# Side-chain changes in a nanobody against an Acinetobacter LprI-domain protein

The target is a lysozyme inhibitor LprI N-terminal domain-containing protein from Acinetobacter.

Target sequence: MSNQDQEKFILMPAELSLETATKRAEEQLAENFGIFKNMNRYCTEQELTRQKSRWIEKRAGELQDQYRALVKVVGRTSC

Starting nanobody, numbered sequentially along the chain: EVQLVESGGGLVQPGGSLRLSCTASGMDITDHRMGWYRQAPGNQRELAATIMAFGRTNYADSVKGRFTISRDKNTVYLQMNSLKPEDTAVYYCHLPHLDSGFILTDYWGQGTQVTVSS

The predicted pose of the binder on its target:
């Protein structure tokens, strides 16, 4: 076991959960809300809420896809 | 890459009708704001019509009641009725887009000429 310490590893899930991806997408939108609101400046409150939800859903899916792709490149199966 | 391709322009007599189409590739535009702008020779480009996310529409006063903007999947239309010589212009399709890196990019088509003359 001594020589396995050359690279540091942590246990991570094989898939990124929708819950975690959604939380991250919400954080990203919040960090950049000024740009998002300006791009949607003619929206009603209801339209803006729906645009936020749509953006978050699309971004969460992108994060899940990106995570899967990264795991495929850098991960190893346990079989 | 996003590309916008306009079609449907041409020569028409006063009182006539034309339907412009703008087809987007590289992106789903179903819930995006889209617009039609026009530019007559010697003038600044001006907004003619917009369709908001989820369907609400707005029109310039000069075209209200004569023009109708609509959308079907990845195509945006401008139905132009009761055309006047003053409507002669190059018409441009417009898509403002904010990507996941929060870069705001405005996409424009190459334009389609509409000429209203007897």
């Amino acid at each position: 076991m001594s020589n396995q310490d050359q690279e540091k590893f942590i246990l991570m899930p094989a898939e990124l959960s929708l819950e975690t991806a959604t939380k991250r997408a919400e954080e990203q939108l919040a960090e950049n809300f000024g740009i998002f609101k300006n791009m949607n400046r003619y929206c009603t409150e209801q339209e803006l809420t729906r645009q936020k939800s749509r953006w978050i859903e699309k971004r969460a899916g992108e994060l899940q896809d990106q995570y899967r792709a990264l795991v495929k490149v850098v991960g190893r199966t346990s079989c | 890459e996003v590309q916008l391709v306009e079609s449907g322009g041409g020569l028409v007599q006063p009182g006539g009708s034309l339907r412009l189409s703008c087809t987007a590739s590289g992106m789903d535009i179903t819930d995006h704001r889209m617009g039609w702008y026009r530019q007559a020779p010697g003038n600044q480009r001006e907004l003619a019509a917009t369709i908001m996310a989820f369907g609400r529409t707005n029109y310039a006063d000069s075209v209200k009641g004569r023009f109708t903007i609509s959308r079907d999947k990845n195509t945006v239309y401008l139905q132009m009725n009761s055309l006047k010589p003053e409507d002669t212009a190059v018409y441009y399709c417009h898509l403002p887009h904010l990507d996941s890196g929060f870069i705001l990019t405005d996409y424009w088509g190459q334009g389609t000429q509409v000429t209203v003359s007897s």

All structures and all gains or losses in binding are computed predictions, and none has been checked by experiment.

## Design 1: p.Arg33Val + p.Arg56Leu + p.Leu104Phe

Predicted affinity falls with these mutations, and the complex cannot be modelled reliably. In the starting nanobody, Arg56 of CDR2 forms a salt bridge with target Glu47 and a hydrogen bond to the backbone of target Tyr42. A leucine side chain can do neither, which may outweigh any relief from removing CDR1 Arg33 from beside the like-charged target Arg41. CDR3 Leu104, which rests on target Met39, changes too, so the cause is not isolated. The starting sequence remains the working design.

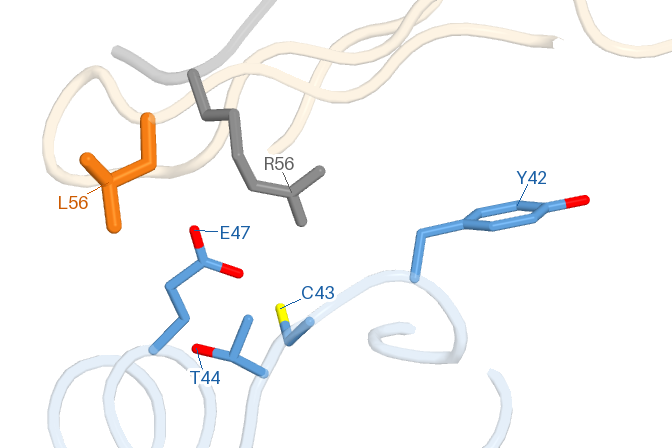
The p.Arg56Leu site, with the old side chain in gray, the new one in orange, and target Tyr42, Cys43, Thr44 and Glu47 in blue. Each close-up shows one of several predicted models, with close polar atoms joined by dashes; the description keeps to bonds found in a majority of the models.

## Design 2: p.Asp31Leu + p.Gly101Asp

This pair is computed to be favorable and enters the working design. CDR1 position 31 gives up its salt bridge with target Arg54 but still lies against that residue, whose long aliphatic stem can suit leucine. CDR3 position 101 has no lasting target contact before or after. The nanobody shifts and its Leu104 loosens from target Met39, so the contacts offer no simple explanation for the gain.

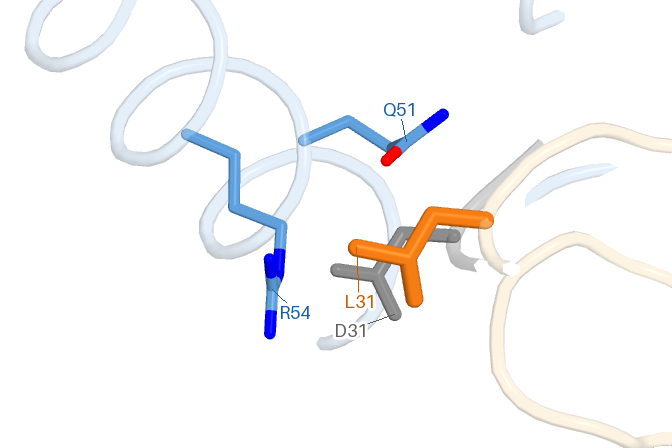
The p.Asp31Leu mutation beside target Gln51 and Arg54.

## Design 3: p.Phe54Leu + p.Phe102Tyr

The variant is far inferior by the score, and its placement is uncertain. In the working design, CDR2 Phe54 lies against target Arg50, Gln51 and Arg54, while CDR3 Phe102 nestles among target Gln28, Leu29, Asn32, Ile35 and Trp55. Leucine shrinks the first side chain, and tyrosine adds a hydroxyl that may be costly to bury at the second site. Either could contribute.

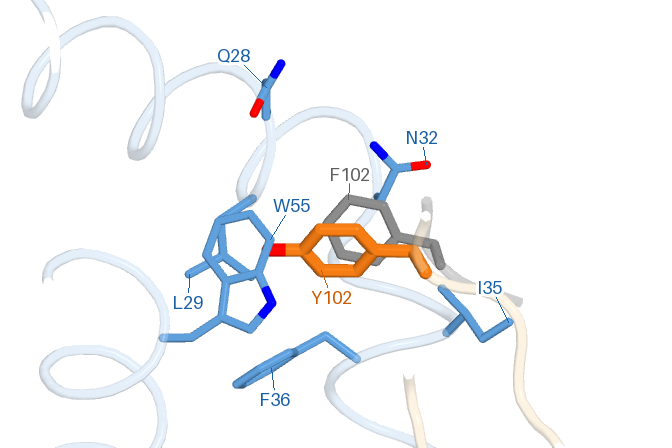
The p.Phe102Tyr variant overlaid on the earlier pose, near target Leu29, Asn32, Ile35 and Trp55.

## Design 4: p.Ala53Phe + p.Asn58Arg + p.His97Asp

Predicted affinity falls sharply, and no dependable binding mode emerges. The replaced residues are peripheral: CDR2 Ala53 grazes target Gln51, CDR3 His97 brushes target Met39, and CDR2 Asn58 makes no persistent contact. The new bulk or charges may be disruptive, but the old contacts do not account for the loss.

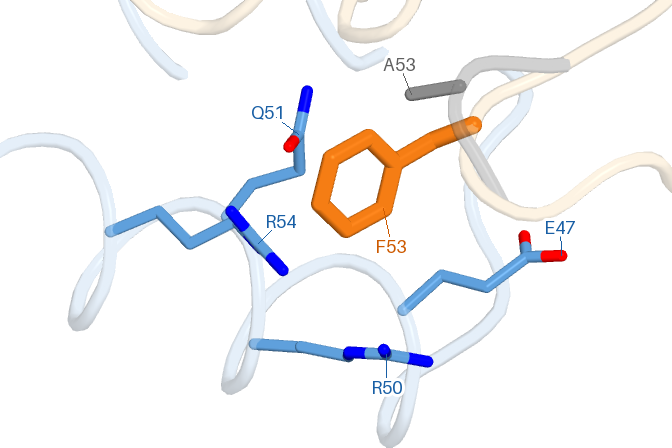
The p.Ala53Phe variant superimposed on the earlier pose, with target Glu47, Arg50, Gln51 and Arg54.

## Design 5: p.Met52Leu + p.Arg56Tyr

These CDR2 mutations are computed to be strongly unfavorable, leaving the complex ill defined. Binder Met52 sits against target Tyr42 and Cys43, and leucine preserves its nonpolar character. Tyrosine, however, cannot reproduce the salt bridge from binder Arg56 to target Glu47. As in Design 1, losing this arginine is a plausible cause.

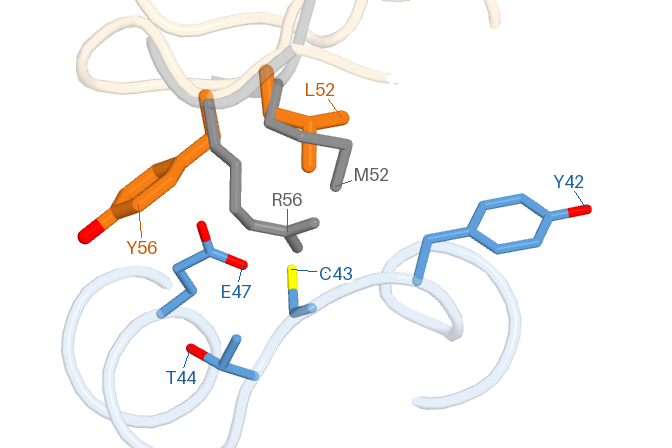
The p.Met52Leu + p.Arg56Tyr variant placed on the earlier pose, beside target Tyr42, Cys43 and Glu47.

## Design 6: p.Arg33Tyr + p.Ala53Arg + p.Leu104Phe

By the score, this combination is much inferior, and its orientation is unresolved. Despite the nearby target Arg41, binder Arg33 in the working design donates a hydrogen bond to the backbone of target Met39 and leans on target Tyr42. Tyrosine may be unable to match that geometry. Arginine at binder position 53 also brings positive charge toward target Arg54, while Phe104 enlarges a residue only marginally in contact with target Met39.

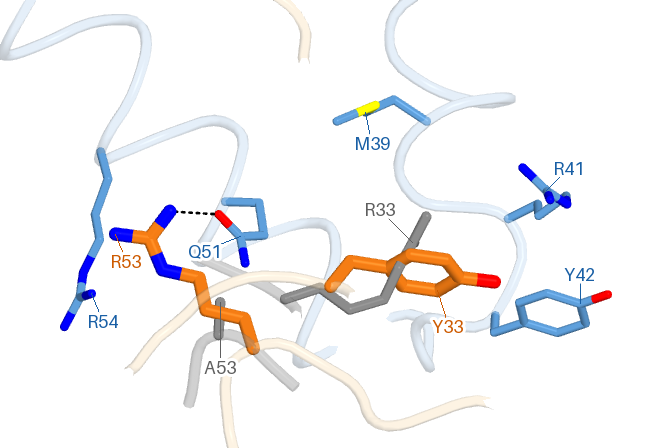
The p.Arg33Tyr + p.Ala53Arg mutations near target Met39, Arg41, Tyr42, Gln51 and Arg54.

## Design 7: p.Phe54Leu + p.His97Phe + p.Ile103Ser

Predicted affinity falls steeply, with no trustworthy model of the complex. Binder position 54 again loses its ring beside target Arg50, Gln51 and Arg54, and position 97 loses its polar groups near target Met39. CDR3 Ile103 has no regular target contact, though it might support the loop's shape. The effects cannot be separated.

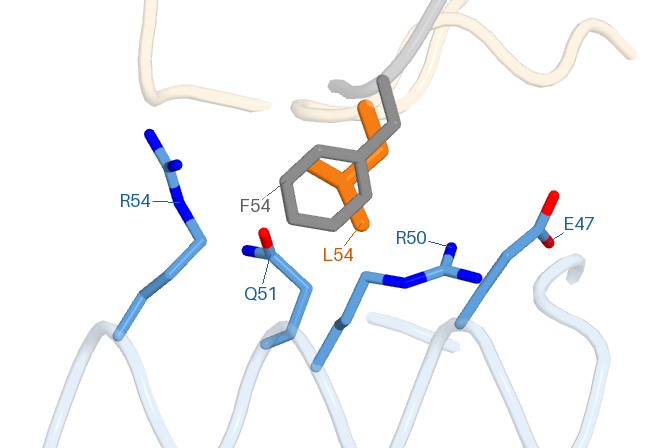
The p.Phe54Leu mutation with target Glu47, Arg50, Gln51 and Arg54.

## Design 8: p.Arg33Ser + p.Phe54Gln

The pair is computed to be highly unfavorable, and the nanobody finds no clear placement. Serine is probably too short to reach the backbone of target Met39 or cover target Tyr42 as binder Arg33 does. Glutamine puts a polar amide where binder Phe54 offers a nonpolar face to the target helix. The working design is still Design 2.

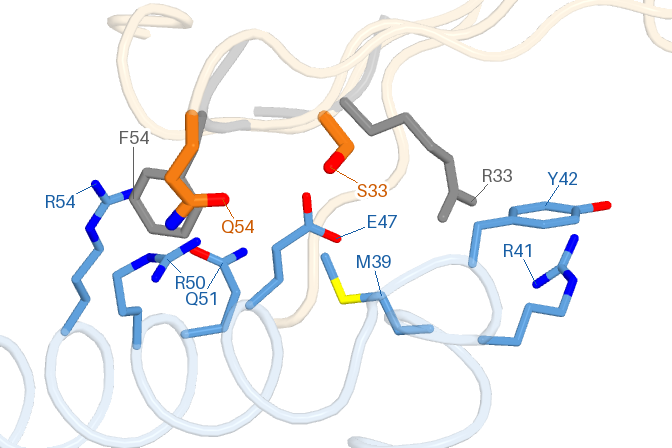
The p.Arg33Ser + p.Phe54Gln mutations near target Met39, Tyr42, Arg50, Gln51 and Arg54.

## Design 9: p.Met52Leu + p.Asn58Gly + p.Ser100Phe

Predicted affinity rises, and all three mutations are carried forward. CDR3 Ser100 forms a hydrogen bond with target Glu62, whereas Phe100 spreads across target Trp55, Lys58, Arg59 and Glu62. An indole and long side-chain stems make a suitable bed for a ring, so this is a likely, though unisolated, source of the gain. The binding geometry shifts, binder Leu52 keeps target Tyr42 but loosens from Cys43, and binder position 58 remains without a stable contact.

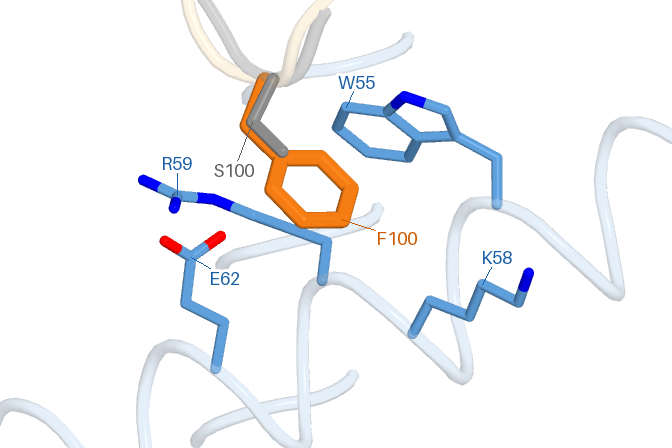
The p.Ser100Phe mutation among target Trp55, Lys58, Arg59 and Glu62.

## Design 10: p.Thr30Ser + p.Phe54Leu

This variant is markedly inferior by the score. Binder Leu54 contacts target Glu47 and Arg50, without the Gln51 and Arg54 contacts of Phe54. Neither threonine nor serine at CDR1 position 30 engages the target consistently, so any effect there is probably indirect. Poorer coverage of the helix may explain the loss in this combination.

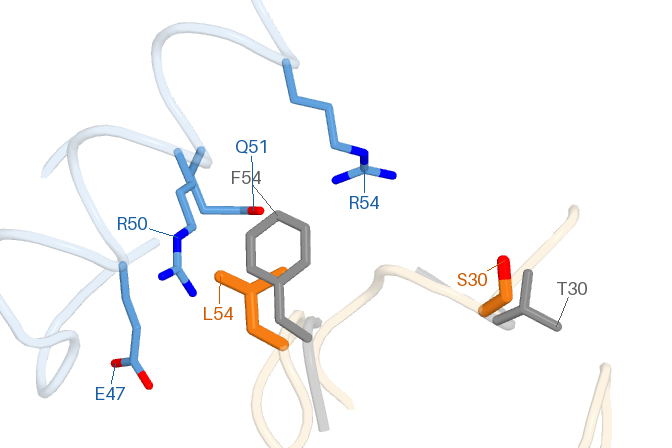
The p.Thr30Ser + p.Phe54Leu mutations with target Glu47, Arg50, Gln51 and Arg54.

## Design 11: p.Phe54Leu + p.His97Tyr

The result is superior by the score and becomes the working design. Binder Leu54 now spans target Glu47, Arg50, Gln51 and Arg54, while Tyr97, like histidine, only skims target Met39. CDR1 also rearranges its contacts: Asp28 gains a salt bridge with target Lys58, Thr30 gains a backbone hydrogen bond to target Arg54, and the backbone hydrogen bond of Leu31 moves from target Arg54 to Gln51.

The same leucine appears in Designs 3, 7 and 10, so its effect seems to depend on its companions. Keeping binder Thr30, adding Tyr97, or both may allow this fit.

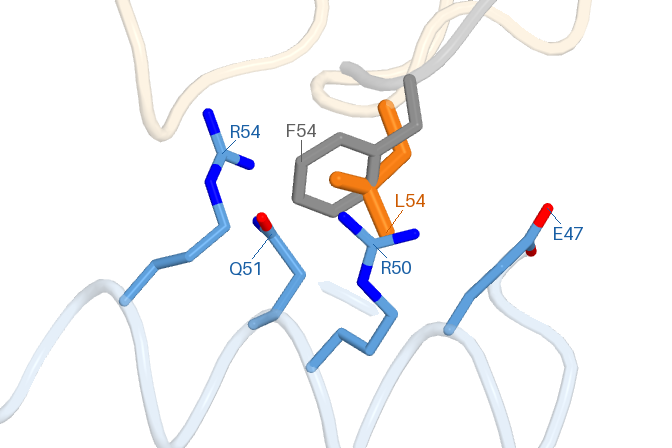
The p.Phe54Leu mutation alongside target Glu47, Arg50, Gln51 and Arg54.

## Design 12: p.Leu52Met + p.Leu54Phe

Restoring these two original CDR2 residues is computed to be very unfavorable. In the working design, binder Leu52 touches both target Tyr42 and Cys43, whereas Met52 retains only Tyr42. Binder Phe54 meets the same target residues as Leu54. Such a small contact difference does not explain so large a loss, although the leucines may fit this background better.

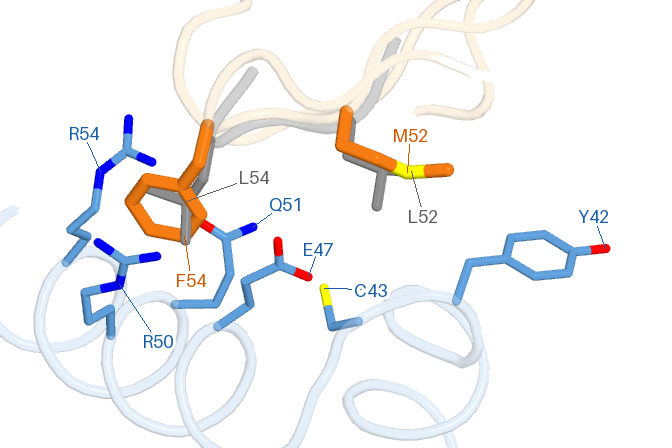
The p.Leu52Met + p.Leu54Phe mutations beside target Tyr42, Cys43, Glu47, Arg50, Gln51 and Arg54.

## Design 13: p.Arg33Trp + p.Leu98Phe

Predicted affinity falls a long way, and the binding mode is indeterminate. Tryptophan is unlikely to reproduce the hydrogen bond from binder Arg33 to the backbone of target Met39. CDR3 Leu98 fits against target Ile35 and Met39, where a rigid ring may be awkward despite being hydrophobic.

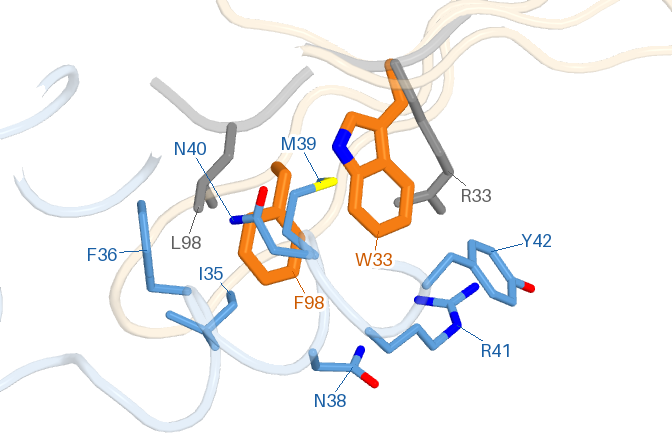
The p.Arg33Trp + p.Leu98Phe variant overlaid on the earlier pose, near target Ile35, Met39, Arg41 and Tyr42.

## Design 14: p.Phe100Ile + p.Phe102Tyr

These CDR3 mutations prove far inferior by the score and yield no credible complex. Both binder phenylalanines contact target Trp55. Isoleucine lacks the flat face that Phe100 extends toward target Lys58, Arg59 and Glu62, and Tyr102 again brings a hydroxyl into a partly nonpolar site. Either could disturb the packing around the indole.

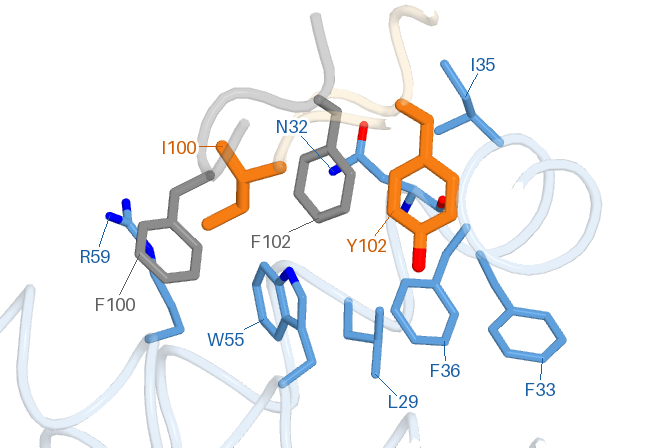
The p.Phe100Ile + p.Phe102Tyr variant set on the earlier pose, with target Leu29, Ile35, Trp55 and Arg59.

## Design 15: p.Thr30Gln + p.Leu98Val

The change is computed to be strongly unfavorable, with the nanobody's position left in doubt. Valine may fall short of target Ile35 and Met39, which binder Leu98 reaches. Glutamine could in principle keep the backbone hydrogen bond of binder Thr30 to target Arg54, but losing the branched side chain might alter CDR1.

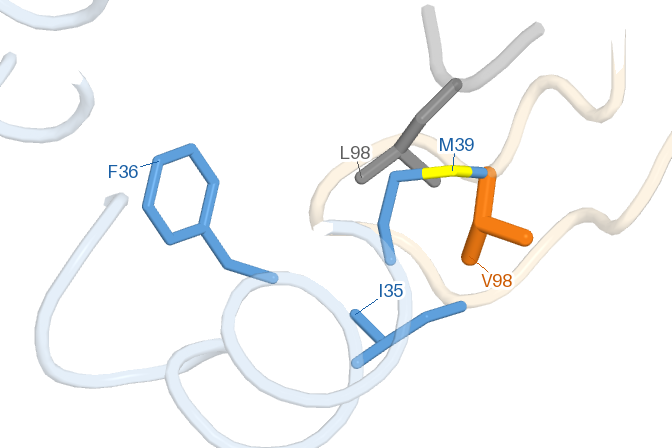
The p.Leu98Val variant superimposed on the earlier pose, beside target Ile35, Phe36 and Met39.

## Design 16: p.Ala53Glu + p.Phe102Leu

Predicted affinity falls heavily, and no convincing arrangement is found. Binder Ala53 lies at the fringe of target Gln51 and Arg54, where glutamate offers a complementary charge but may lack room. Leucine probably fills less of the site that binder Phe102 occupies between target Leu29, Ile35 and Trp55.

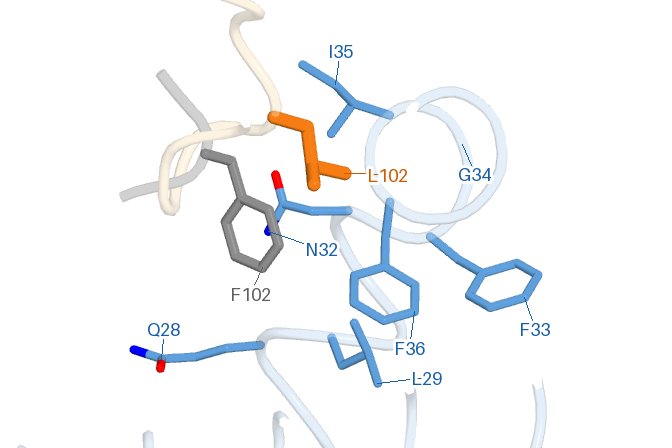
The p.Phe102Leu variant placed on the earlier pose, near target Gln28, Leu29, Asn32 and Ile35.

## Design 17: p.Thr30Ser + p.Leu31Asp + p.Gly58Tyr

This set is greatly inferior by the score, despite making new contacts. Binder Asp31 forms salt bridges with target Arg54 and Lys58, and binder Tyr58 and Thr50 meet target Tyr42. Lost are the packing of binder Leu31 on target Arg54, Trp55 and Lys58, the backbone hydrogen bonds of binder positions 30 and 31, and the salt bridge from binder Asp28 to target Lys58. The new ion pairs, which must compete with water, appear a poor exchange for that network.

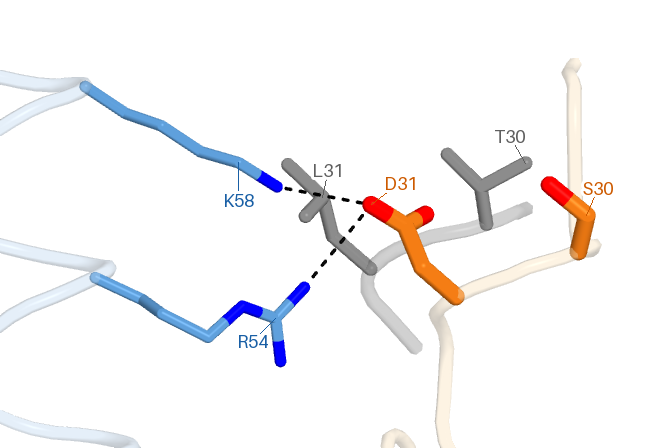
The p.Thr30Ser + p.Leu31Asp mutations, with the old binder overlaid on the new pose, beside target Arg54 and Lys58.

## The resulting nanobody

Design 11 is the best overall, with a confidently modelled interface and predicted affinity far above that of the start. It carries p.Asp31Leu + p.Met52Leu + p.Phe54Leu + p.Asn58Gly + p.His97Tyr + p.Ser100Phe + p.Gly101Asp.

Final sequence: EVQLVESGGGLVQPGGSLRLSCTASGMDITLHRMGWYRQAPGNQRELAATILALGRTGYADSVKGRFTISRDKNTVYLQMNSLKPEDTAVYYCHLPYLDFDFILTDYWGQGTQVTVSS

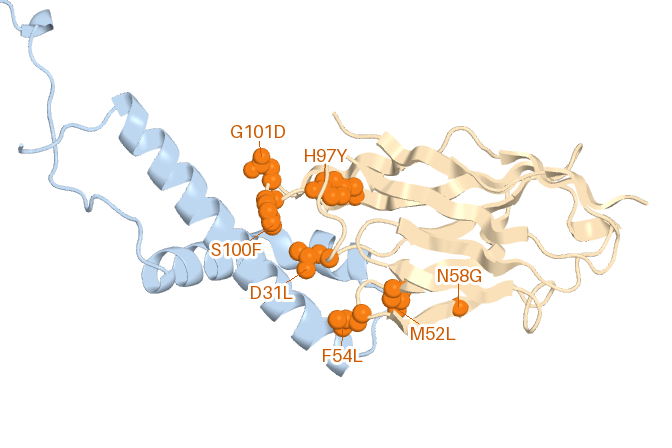
The whole final complex, with the target in pale blue, the binder in pale orange and side chains that differ from the start as orange spheres.

## What the target asks of a binder

The predictions favor nonpolar coverage of the target's helices, including the stems of their charged residues. In CDR3, this means phenylalanines at 100 and 102 around target Trp55, Leu98 against target Ile35 and Met39, and Pro96 and Leu104 also on that methionine. Binder Leu31 covers target Arg54, Trp55 and Lys58. Binder Leu52 meets the target's Tyr42–Cys43 loop, and Leu54 meets the adjoining helix, a fit favored here only with Thr30 and Tyr97 present.

The favored polar anchors are binder Arg33 to the backbone of target Met39, Arg56 to target Glu47 and the Tyr42 backbone, and Asp28 to target Lys58, together with the CDR1 backbone hydrogen bonds.

The predictions argue against replacing either arginine, altering Thr30, Leu98 or Phe102, enlarging Ala53, or restoring aspartate at binder position 31 merely to pair charges. Because every mutation is tested alongside others, these preferences are inferences from combinations.